Interviewer: A tyrosine sits on a loop at this site, just past a helix whose exposed face includes a glycine and an alanine. What protein is this?

Designer: Bacterial adenosine 5'-phosphosulfate reductase, paired with a 90-residue minibinder. Every structure and outcome here is a computed prediction, untested by experiment.

Interviewer: The target sequence is MTAVTRTRKELKAETLVGAALEYPGTAGITCSFQAGGIALLSIIRRFRRDIPVLFVDTGLHFTETYAFRDRLAREWDLNLVNITPGDLSADGPSDDLPHTNPDLCCRLRKVEPLLRTLEDYDIWFTALRRDQAPTRAATPRIDRYRLPTGKQLIKVNPIVDWTWEEVLEFSRGNHLPLHPLYAAGYPSIGCAPCTSLPVDPSDARSGRWNGTRTECGIHPPSEKGPA

The starting binder is MSRRRRFDDDDDEEDRDFFRELLDDIRELMRLVRKMQSGGGGPDPDGGKKFKSRMNRLMQRLRNSDMDDFLPIIMELLEVMMDRRRRRRR

Co-folded model of the target and the binder:
Amino acid sequence: MTAVTRTRKELKAETLVGAALEYPGTAGITCSFQAGGIALLSIIRRFRRDIPVLFVDTGLHFTETYAFRDRLAREWDLNLVNITPGDLSADGPSDDLPHTNPDLCCRLRKVEPLLRTLEDYDIWFTALRRDQAPTRAATPRIDRYRLPTGKQLIKVNPIVDWTWEEVLEFSRGNHLPLHPLYAAGYPSIGCAPCTSLPVDPSDARSGRWNGTRTECGIHPPSEKGPA
Amino acid sequence: MSRRRRFDDDDDEEDRDFFRELLDDIRELMRLVRKMQSGGGGPDPDGGKKFKSRMNRLMQRLRNSDMDDFLPIIMELLEVMMDRRRRRRR
């Protein structure tokens, strides 16, 4: 294979990104600094180098995730928007909430802060892929997303039909950095308390939440919010 | 359709030209949609013809590049944009 050959899927993703950015309003990409997110971010930056990069900082990520985020943000001069949970009142999560009630933990530290931030956005890019989990198999490429407040925005999933292998091939061909925990055998990386090595190598997310959950509530299979 | 090398200057220039032309068609279609939806003072009688003409050109460009299967993606984006503008007017 000569150097990088643009695939049809790459061309479609790049064209959709360019077209979506013609829509008036503020655009942003949520990025957990996993390979798919970095691949999509690199495509978006071909059009808008200062695209807001929305990082949901739960406070519970691996040290390696924070170090990687900081290095890439410095090297690429990213417009990083750090989304924190805000005020977790005395009636909020306990010290051990990730283990005792992971649904509530994700809602308070991840879903609700992100939804509040998205009130300022009109176009929401995500690196969702259908091959990530059975719950994502029907994910549309473009979706009208309604926030709990009633605001509507356009959710755009440009790499929705890419496989994991296609993400890696794109990353290699474009010399993109990869999350360091992939080398340690983590095919899906979330918060440290809820991420372990998968028990089933063919199911990249089986190590998430000790296999008891497949989604955090940000990307429900329907347009309903978290349970 | 022949493969294109990413770092070959001729291949890169041809890809950029195709890409630019495709995006220009999409931009014009979006502009026409916005113009038709903002016509409180009366519809532009040529707006529908201009839209159809540009859509035909886009479809021909996709066909010539063996990308017919991308048309549904473009139509979906345009439909989402038309729905949002219609709702804002209410």

Mutations are always in the binder, and the best design so far is the incumbent. What does R6E/R27A do?

Designer: Binder Arg6 has no steady contact, while Arg27, in the first helix, forms a salt bridge with target Glu22. No change in affinity is expected. Ala27 still touches Glu22, so the charge pairing seems dispensable.

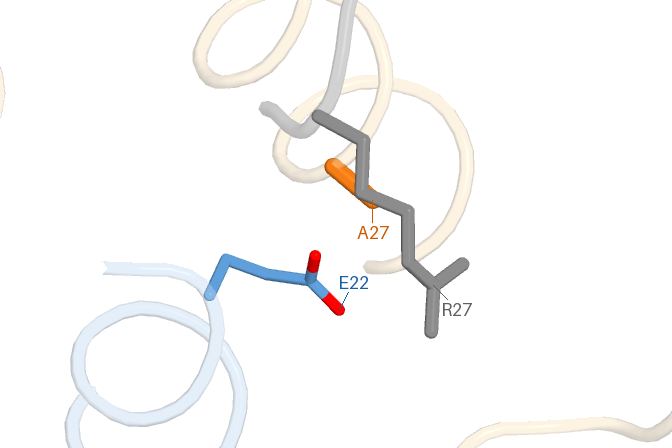
R27A beside target Glu22, with old side chains gray, new ones orange and target residues blue. Dashes in these pictures mark polar contacts in a single prediction; a bond that most other predictions lack is treated as absent in the text.

Interviewer: And I26P/D66A?

Designer: Binder Ile26 rests on target Ala19, and the backbone of Asp66, in a loop, hydrogen-bonds to target Arg8. This mutant is predicted to bind far worse, with no reliable placement. Proline probably disrupts the first helix, though the mutations aren't separated.

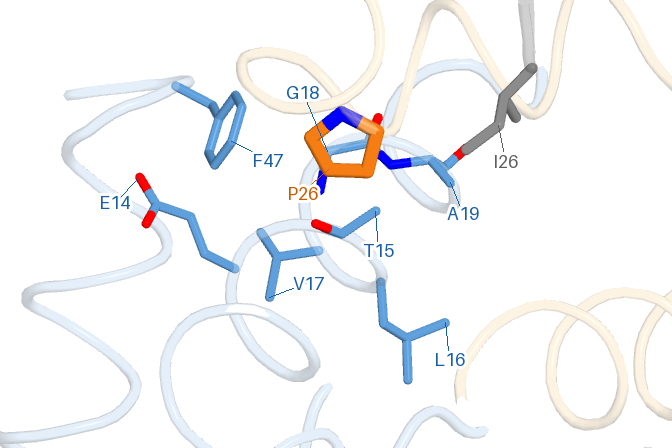
I26P on the earlier pose, near target Thr15, Gly18 and Ala19.

Interviewer: What about L23Y/I26Y?

Designer: Binder Leu23 covers target Gly18 and Phe47, next to Ile26 on Ala19. Predicted affinity stays level. The pose shifts, Tyr23 of the binder keeps leucine's partners, and Tyr26 hydrogen-bonds to the target's Ala19 backbone. Small target residues apparently leave room for rings.

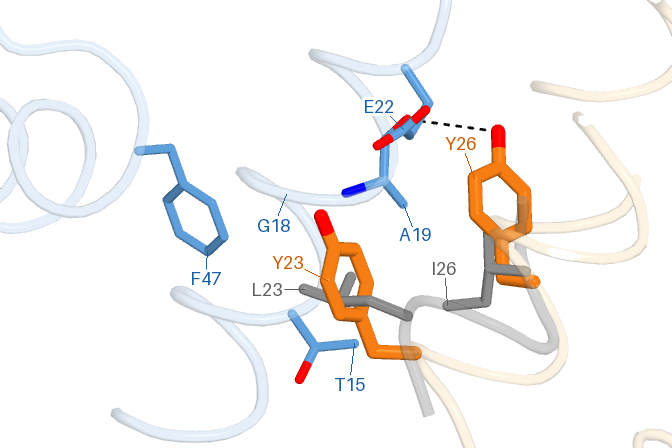
L23Y/I26Y against target Gly18, Ala19, Glu22 and Phe47.

Interviewer: F7H?

Designer: Binder Phe7, in the opening loop, has no lasting contact. The mutant is predicted to bind similarly, and histidine finds no partner either.

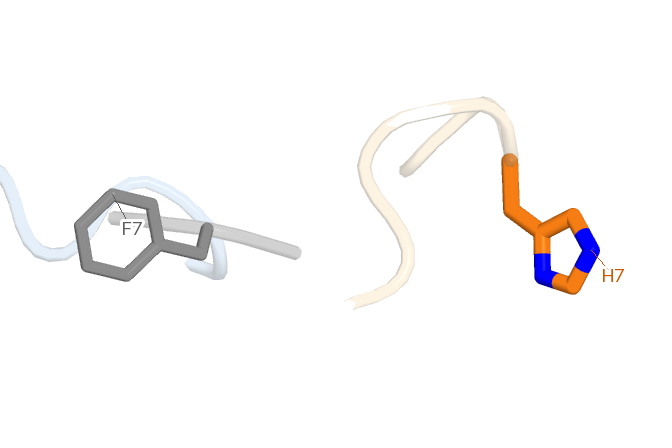
F7H, with no target residue close enough to draw.

Interviewer: How does R6Y/D66Y fare?

Designer: Binder Arg6 is free, and Asp66 has its backbone bond to target Arg8. Expected affinity is about the same. Despite a shifted pose, Tyr6 stays free and Tyr66 keeps the bond, which needs no particular side chain.

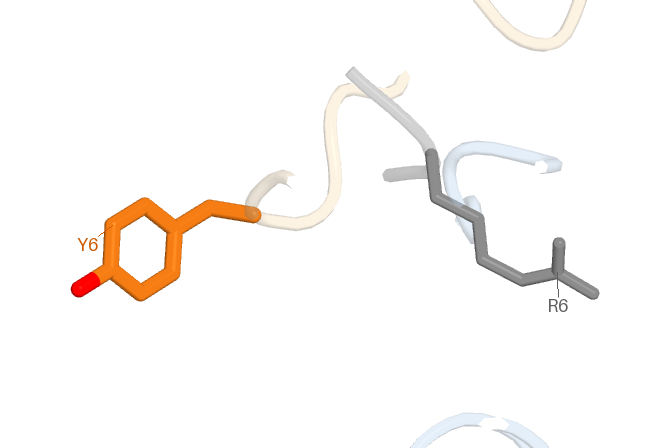
R6Y, with no target residue nearby.

Interviewer: And D69A/F70Y, in the third helix?

Designer: Binder Asp69 pairs with target Arg8 and Lys12, and Phe70 lies against Lys12 and Thr15. Together the mutations are expected to reduce affinity. Ala69 loses both salt bridges, while Tyr70 hydrogen-bonds to the Lys12 backbone but leaves Thr15. Either loss could be responsible.

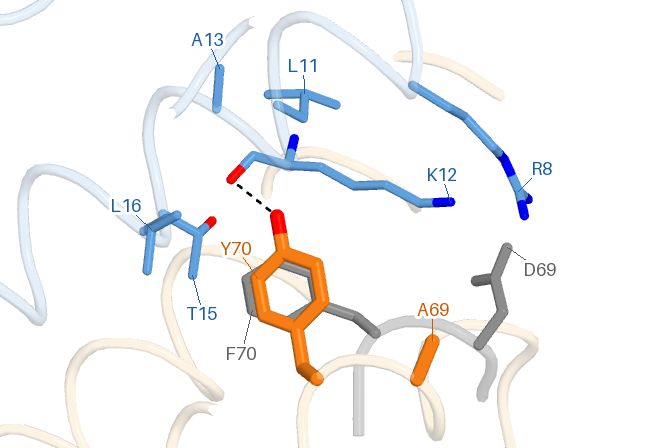
D69A/F70Y near target Arg8, Lys12 and Thr15.

Interviewer: I26V/L77R?

Designer: Binder Ile26 and Leu77 both touch target Ala19, and Leu77 also meets Ile142. Predicted binding is comparable, but in a different pose, with Val26 on target Ala19 and Glu22, and Arg77 on target Tyr23. That doesn't show arginine fits leucine's old place.

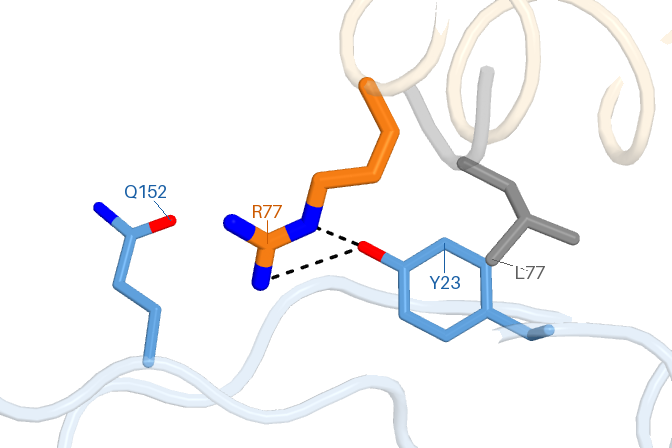
L77R with target Tyr23 and Gln152.

Interviewer: What happens with M81V/R84V?

Designer: Both third-helix residues touch target Tyr23. Binder Arg84 also hydrogen-bonds to it and forms a salt bridge with target Asp122. The mutant is predicted to bind far better and becomes the incumbent. Val81 stays on Tyr23, while Val84 meets target Arg144 and Gln152 in a shifted pose. Shorter side chains may let the helix settle against the target's strands, but neither mutation earns the credit alone.

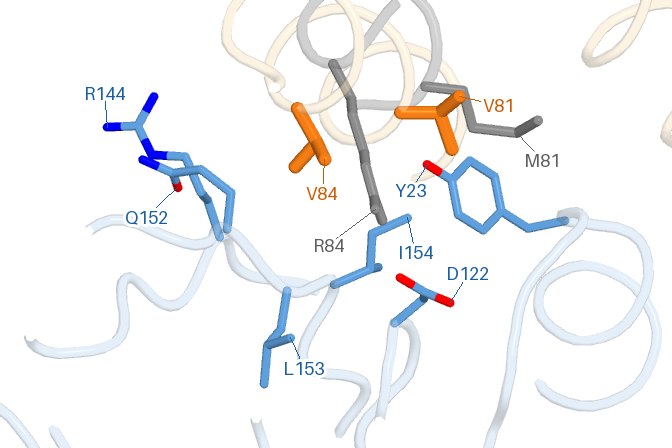
M81V/R84V among target Tyr23, Asp122, Arg144 and Gln152.

Interviewer: F70L?

Designer: Binder Phe70 now touches target Leu11, Lys12 and Thr15. Leucine is expected to enhance affinity, so it is carried forward. It keeps Lys12 and Thr15, and the bond from binder Asp66 to target Arg8 disappears. The contacts don't explain the gain; perhaps leucine fits more easily than a ring.

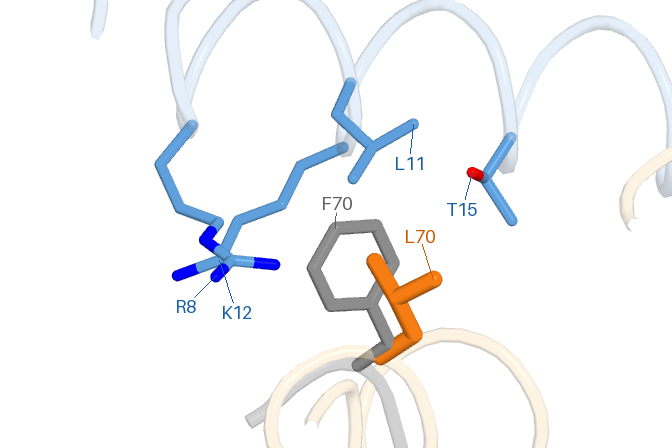
F70L beside target Leu11, Lys12 and Thr15.

Interviewer: And E76Y/V80I?

Designer: Binder Glu76 and Val80 share target Ile142, and Val80 also reaches Ile154. This pair is predicted to bind worse. Tyr76 extends to the target's tail at Gly225 and Pro226, and Ile80 trades Ile142 for target Tyr23 and Arg144. The added bulk may pry the binder aside, since the pose shifts and some first-helix contacts vanish.

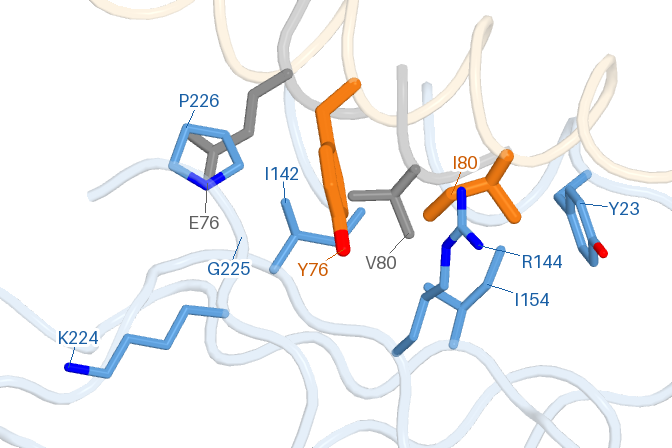
E76Y/V80I near target Tyr23, Ile142, Ile154 and Pro226.

Interviewer: L77F?

Designer: Binder Leu77 lies between target Ala19 and Ile142. Phenylalanine leaves predicted affinity essentially unchanged. It adds target Leu16, Ala20, Ile123 and Ile154, but losses elsewhere, including the salt bridge from binder Asp69 to target Lys12, may offset that.

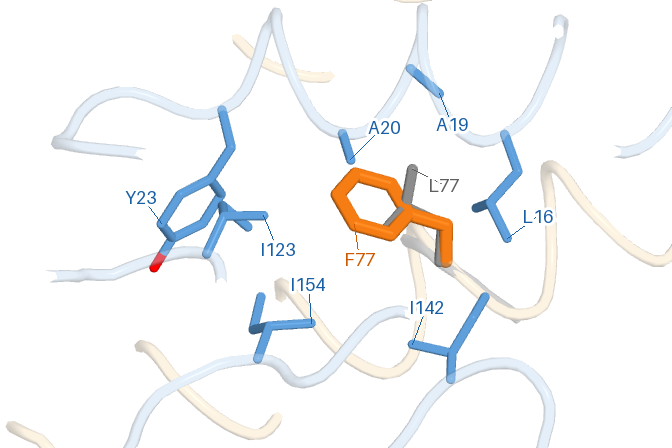
L77F among target Leu16, Ala19, Ala20, Ile123, Ile142 and Ile154.

Interviewer: What about D15L/F19L?

Designer: In the first helix, binder Asp15 only grazes target Arg6, and Phe19 contacts Glu14, Thr15 and Phe47. Predicted binding improves, making this the incumbent. Leu15 lies along target Arg6, and Leu19 keeps Glu14 and Thr15. With the pose shifted, binder Asp12 gains a salt bridge to that arginine, and binder Arg88 bonds to the target's Gln152 backbone. The pair may seat both ends more securely.

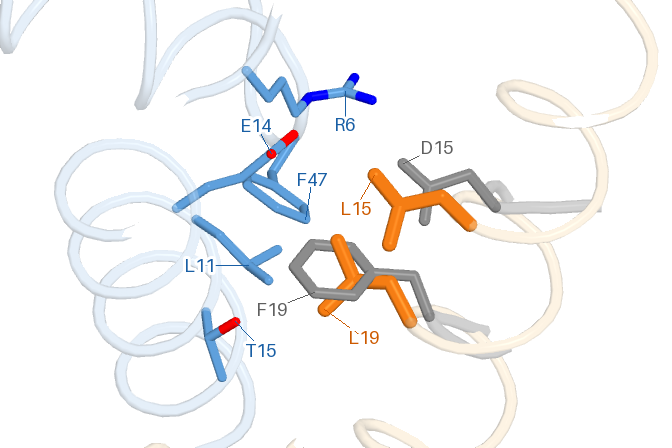
D15L/F19L near target Arg6, Glu14, Thr15 and Phe47.

Interviewer: D9F/D11S?

Designer: Neither aspartate holds the target steadily. The mutant is expected to bind about as well. Phe9 makes a backbone hydrogen bond with target Val4 and Ser11 touches target Met1, but binder Asp12 loses its salt bridge. Contacts with this probably flexible end may simply trade off.

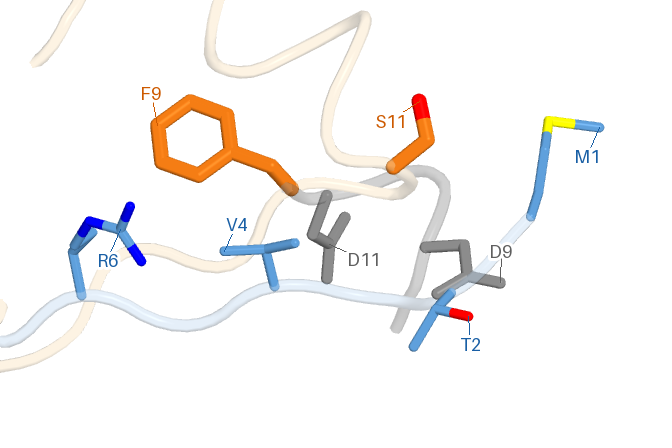
D9F/D11S near target Met1, Thr2, Val4 and Arg6.

Interviewer: R6H/L23M?

Designer: Binder Arg6 is still free, and Leu23 covers target Gly18, Ala19 and Phe47. Predicted affinity holds steady. His6 has no partner, and Met23 lies on target Thr15 and Gly18, apparently an adequate hydrophobic substitute.

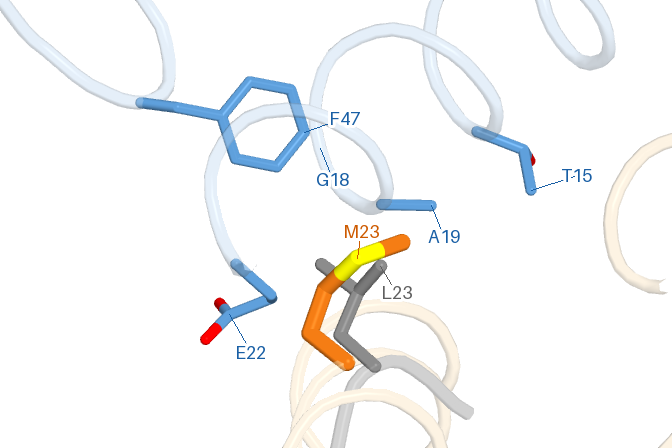
L23M beside target Thr15, Gly18, Ala19 and Phe47.

Interviewer: And F7Y?

Designer: Binder Phe7 now leans on target Arg6. Tyrosine makes no appreciable difference to predicted binding, although it loses that contact, which therefore seems minor.

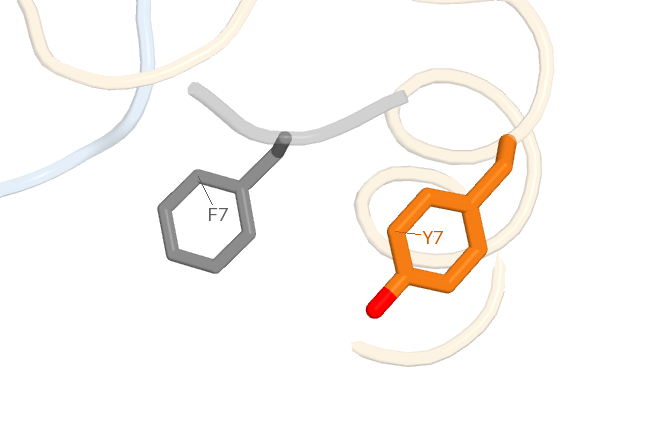
F7Y, with no target residue in drawing range.

Interviewer: R5E/L23M?

Designer: Binder Arg5 has no stable partner, and Leu23 sits on target Gly18, Ala19 and Phe47. The mutant is predicted to bind like the incumbent. Met23 again takes Thr15 and Gly18, and Glu5 forms a backbone hydrogen bond with target Arg8, to no evident benefit.

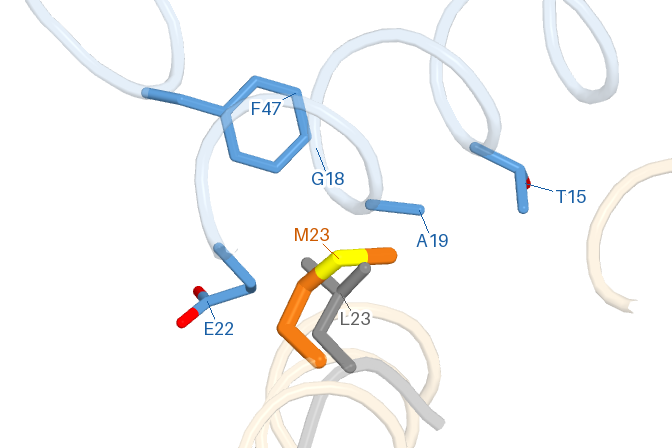
L23M near target Thr15, Gly18, Glu22 and Phe47.

Interviewer: What does L23E/I26L do?

Designer: Binder Leu23 and Ile26 together cover target Gly18, Ala19 and Phe47. The changes are expected to reduce affinity sharply, and no dependable pose emerges. Burying glutamate on a nonpolar patch is the likelier cause, as position 26 accepts valine and tyrosine in other mutants, but Leu26 isn't tried alone.

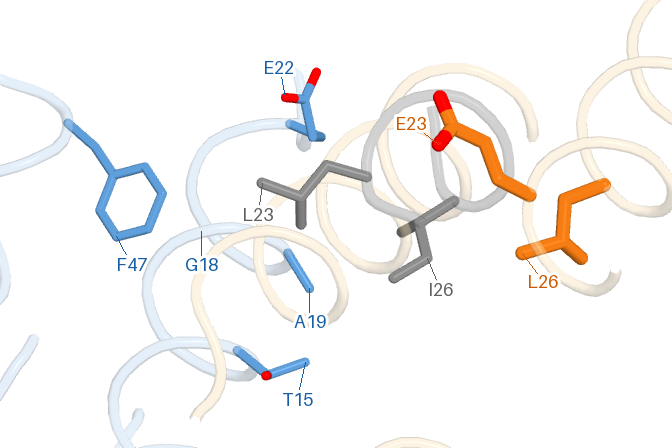
L23E/I26L on the earlier pose, near target Gly18, Ala19 and Phe47.

Interviewer: And D12T?

Designer: Binder Asp12 forms the salt bridge with target Arg6. With threonine, the design is predicted to bind far worse. Thr12 has no steady contact, and the pose is different. Losing the charge may contribute, but D9F/D11S drops that bridge without a predicted cost, so the contacts don't fully explain it.

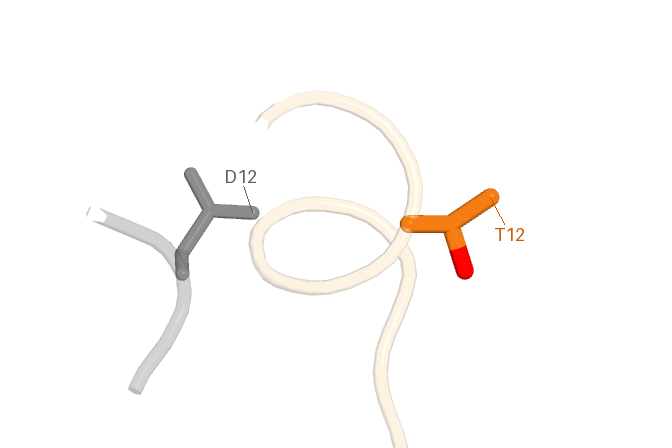
D12T, with no target residue close by.

Interviewer: Which design comes out best overall?

Designer: The one carrying D15L/F19L/F70L/M81V/R84V. It is predicted to bind far better than the start, with a confidently modelled interface.

Its sequence is MSRRRRFDDDDDEELRDFLRELLDDIRELMRLVRKMQSGGGGPDPDGGKKFKSRMNRLMQRLRNSDMDDLLPIIMELLEVVMDVRRRRRR

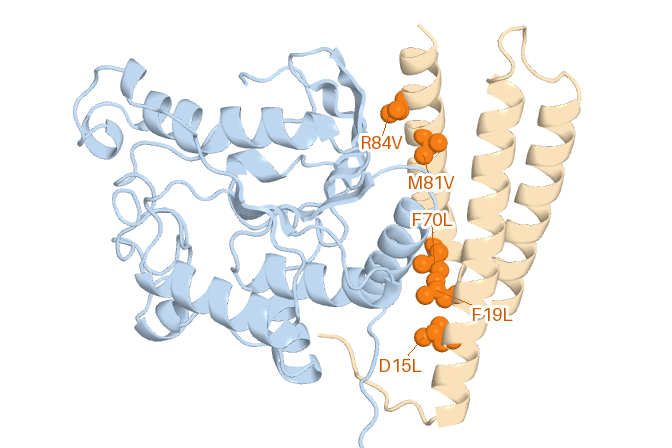
The final complex, target pale blue and binder pale orange, with changed side chains as orange spheres.

Interviewer: So what does this target want from a binder?

Designer: The predictions favor two helices with mostly moderate-sized hydrophobic side chains facing the target. On the first, Leu15 and Leu19 meet target Arg6, Glu14 and Thr15, while Leu23 and Ile26 cover Gly18, Ala19 and Phe47. On the third, Leu70, Ile73 and Leu77 follow the target's helix, and valines at 80, 81 and 84 meet its Ile142, Ile154, Arg144 and Tyr23.

They also favor keeping binder Asp12 near target Arg6, and probably Asp69 near target Arg8 and Lys12. Rings are tolerated at binder positions 23, 26 and 77 without predicted gain. Judging from paired mutations, avoid proline at 26, a negative charge at 23, and extra bulk at 76 and 80 together.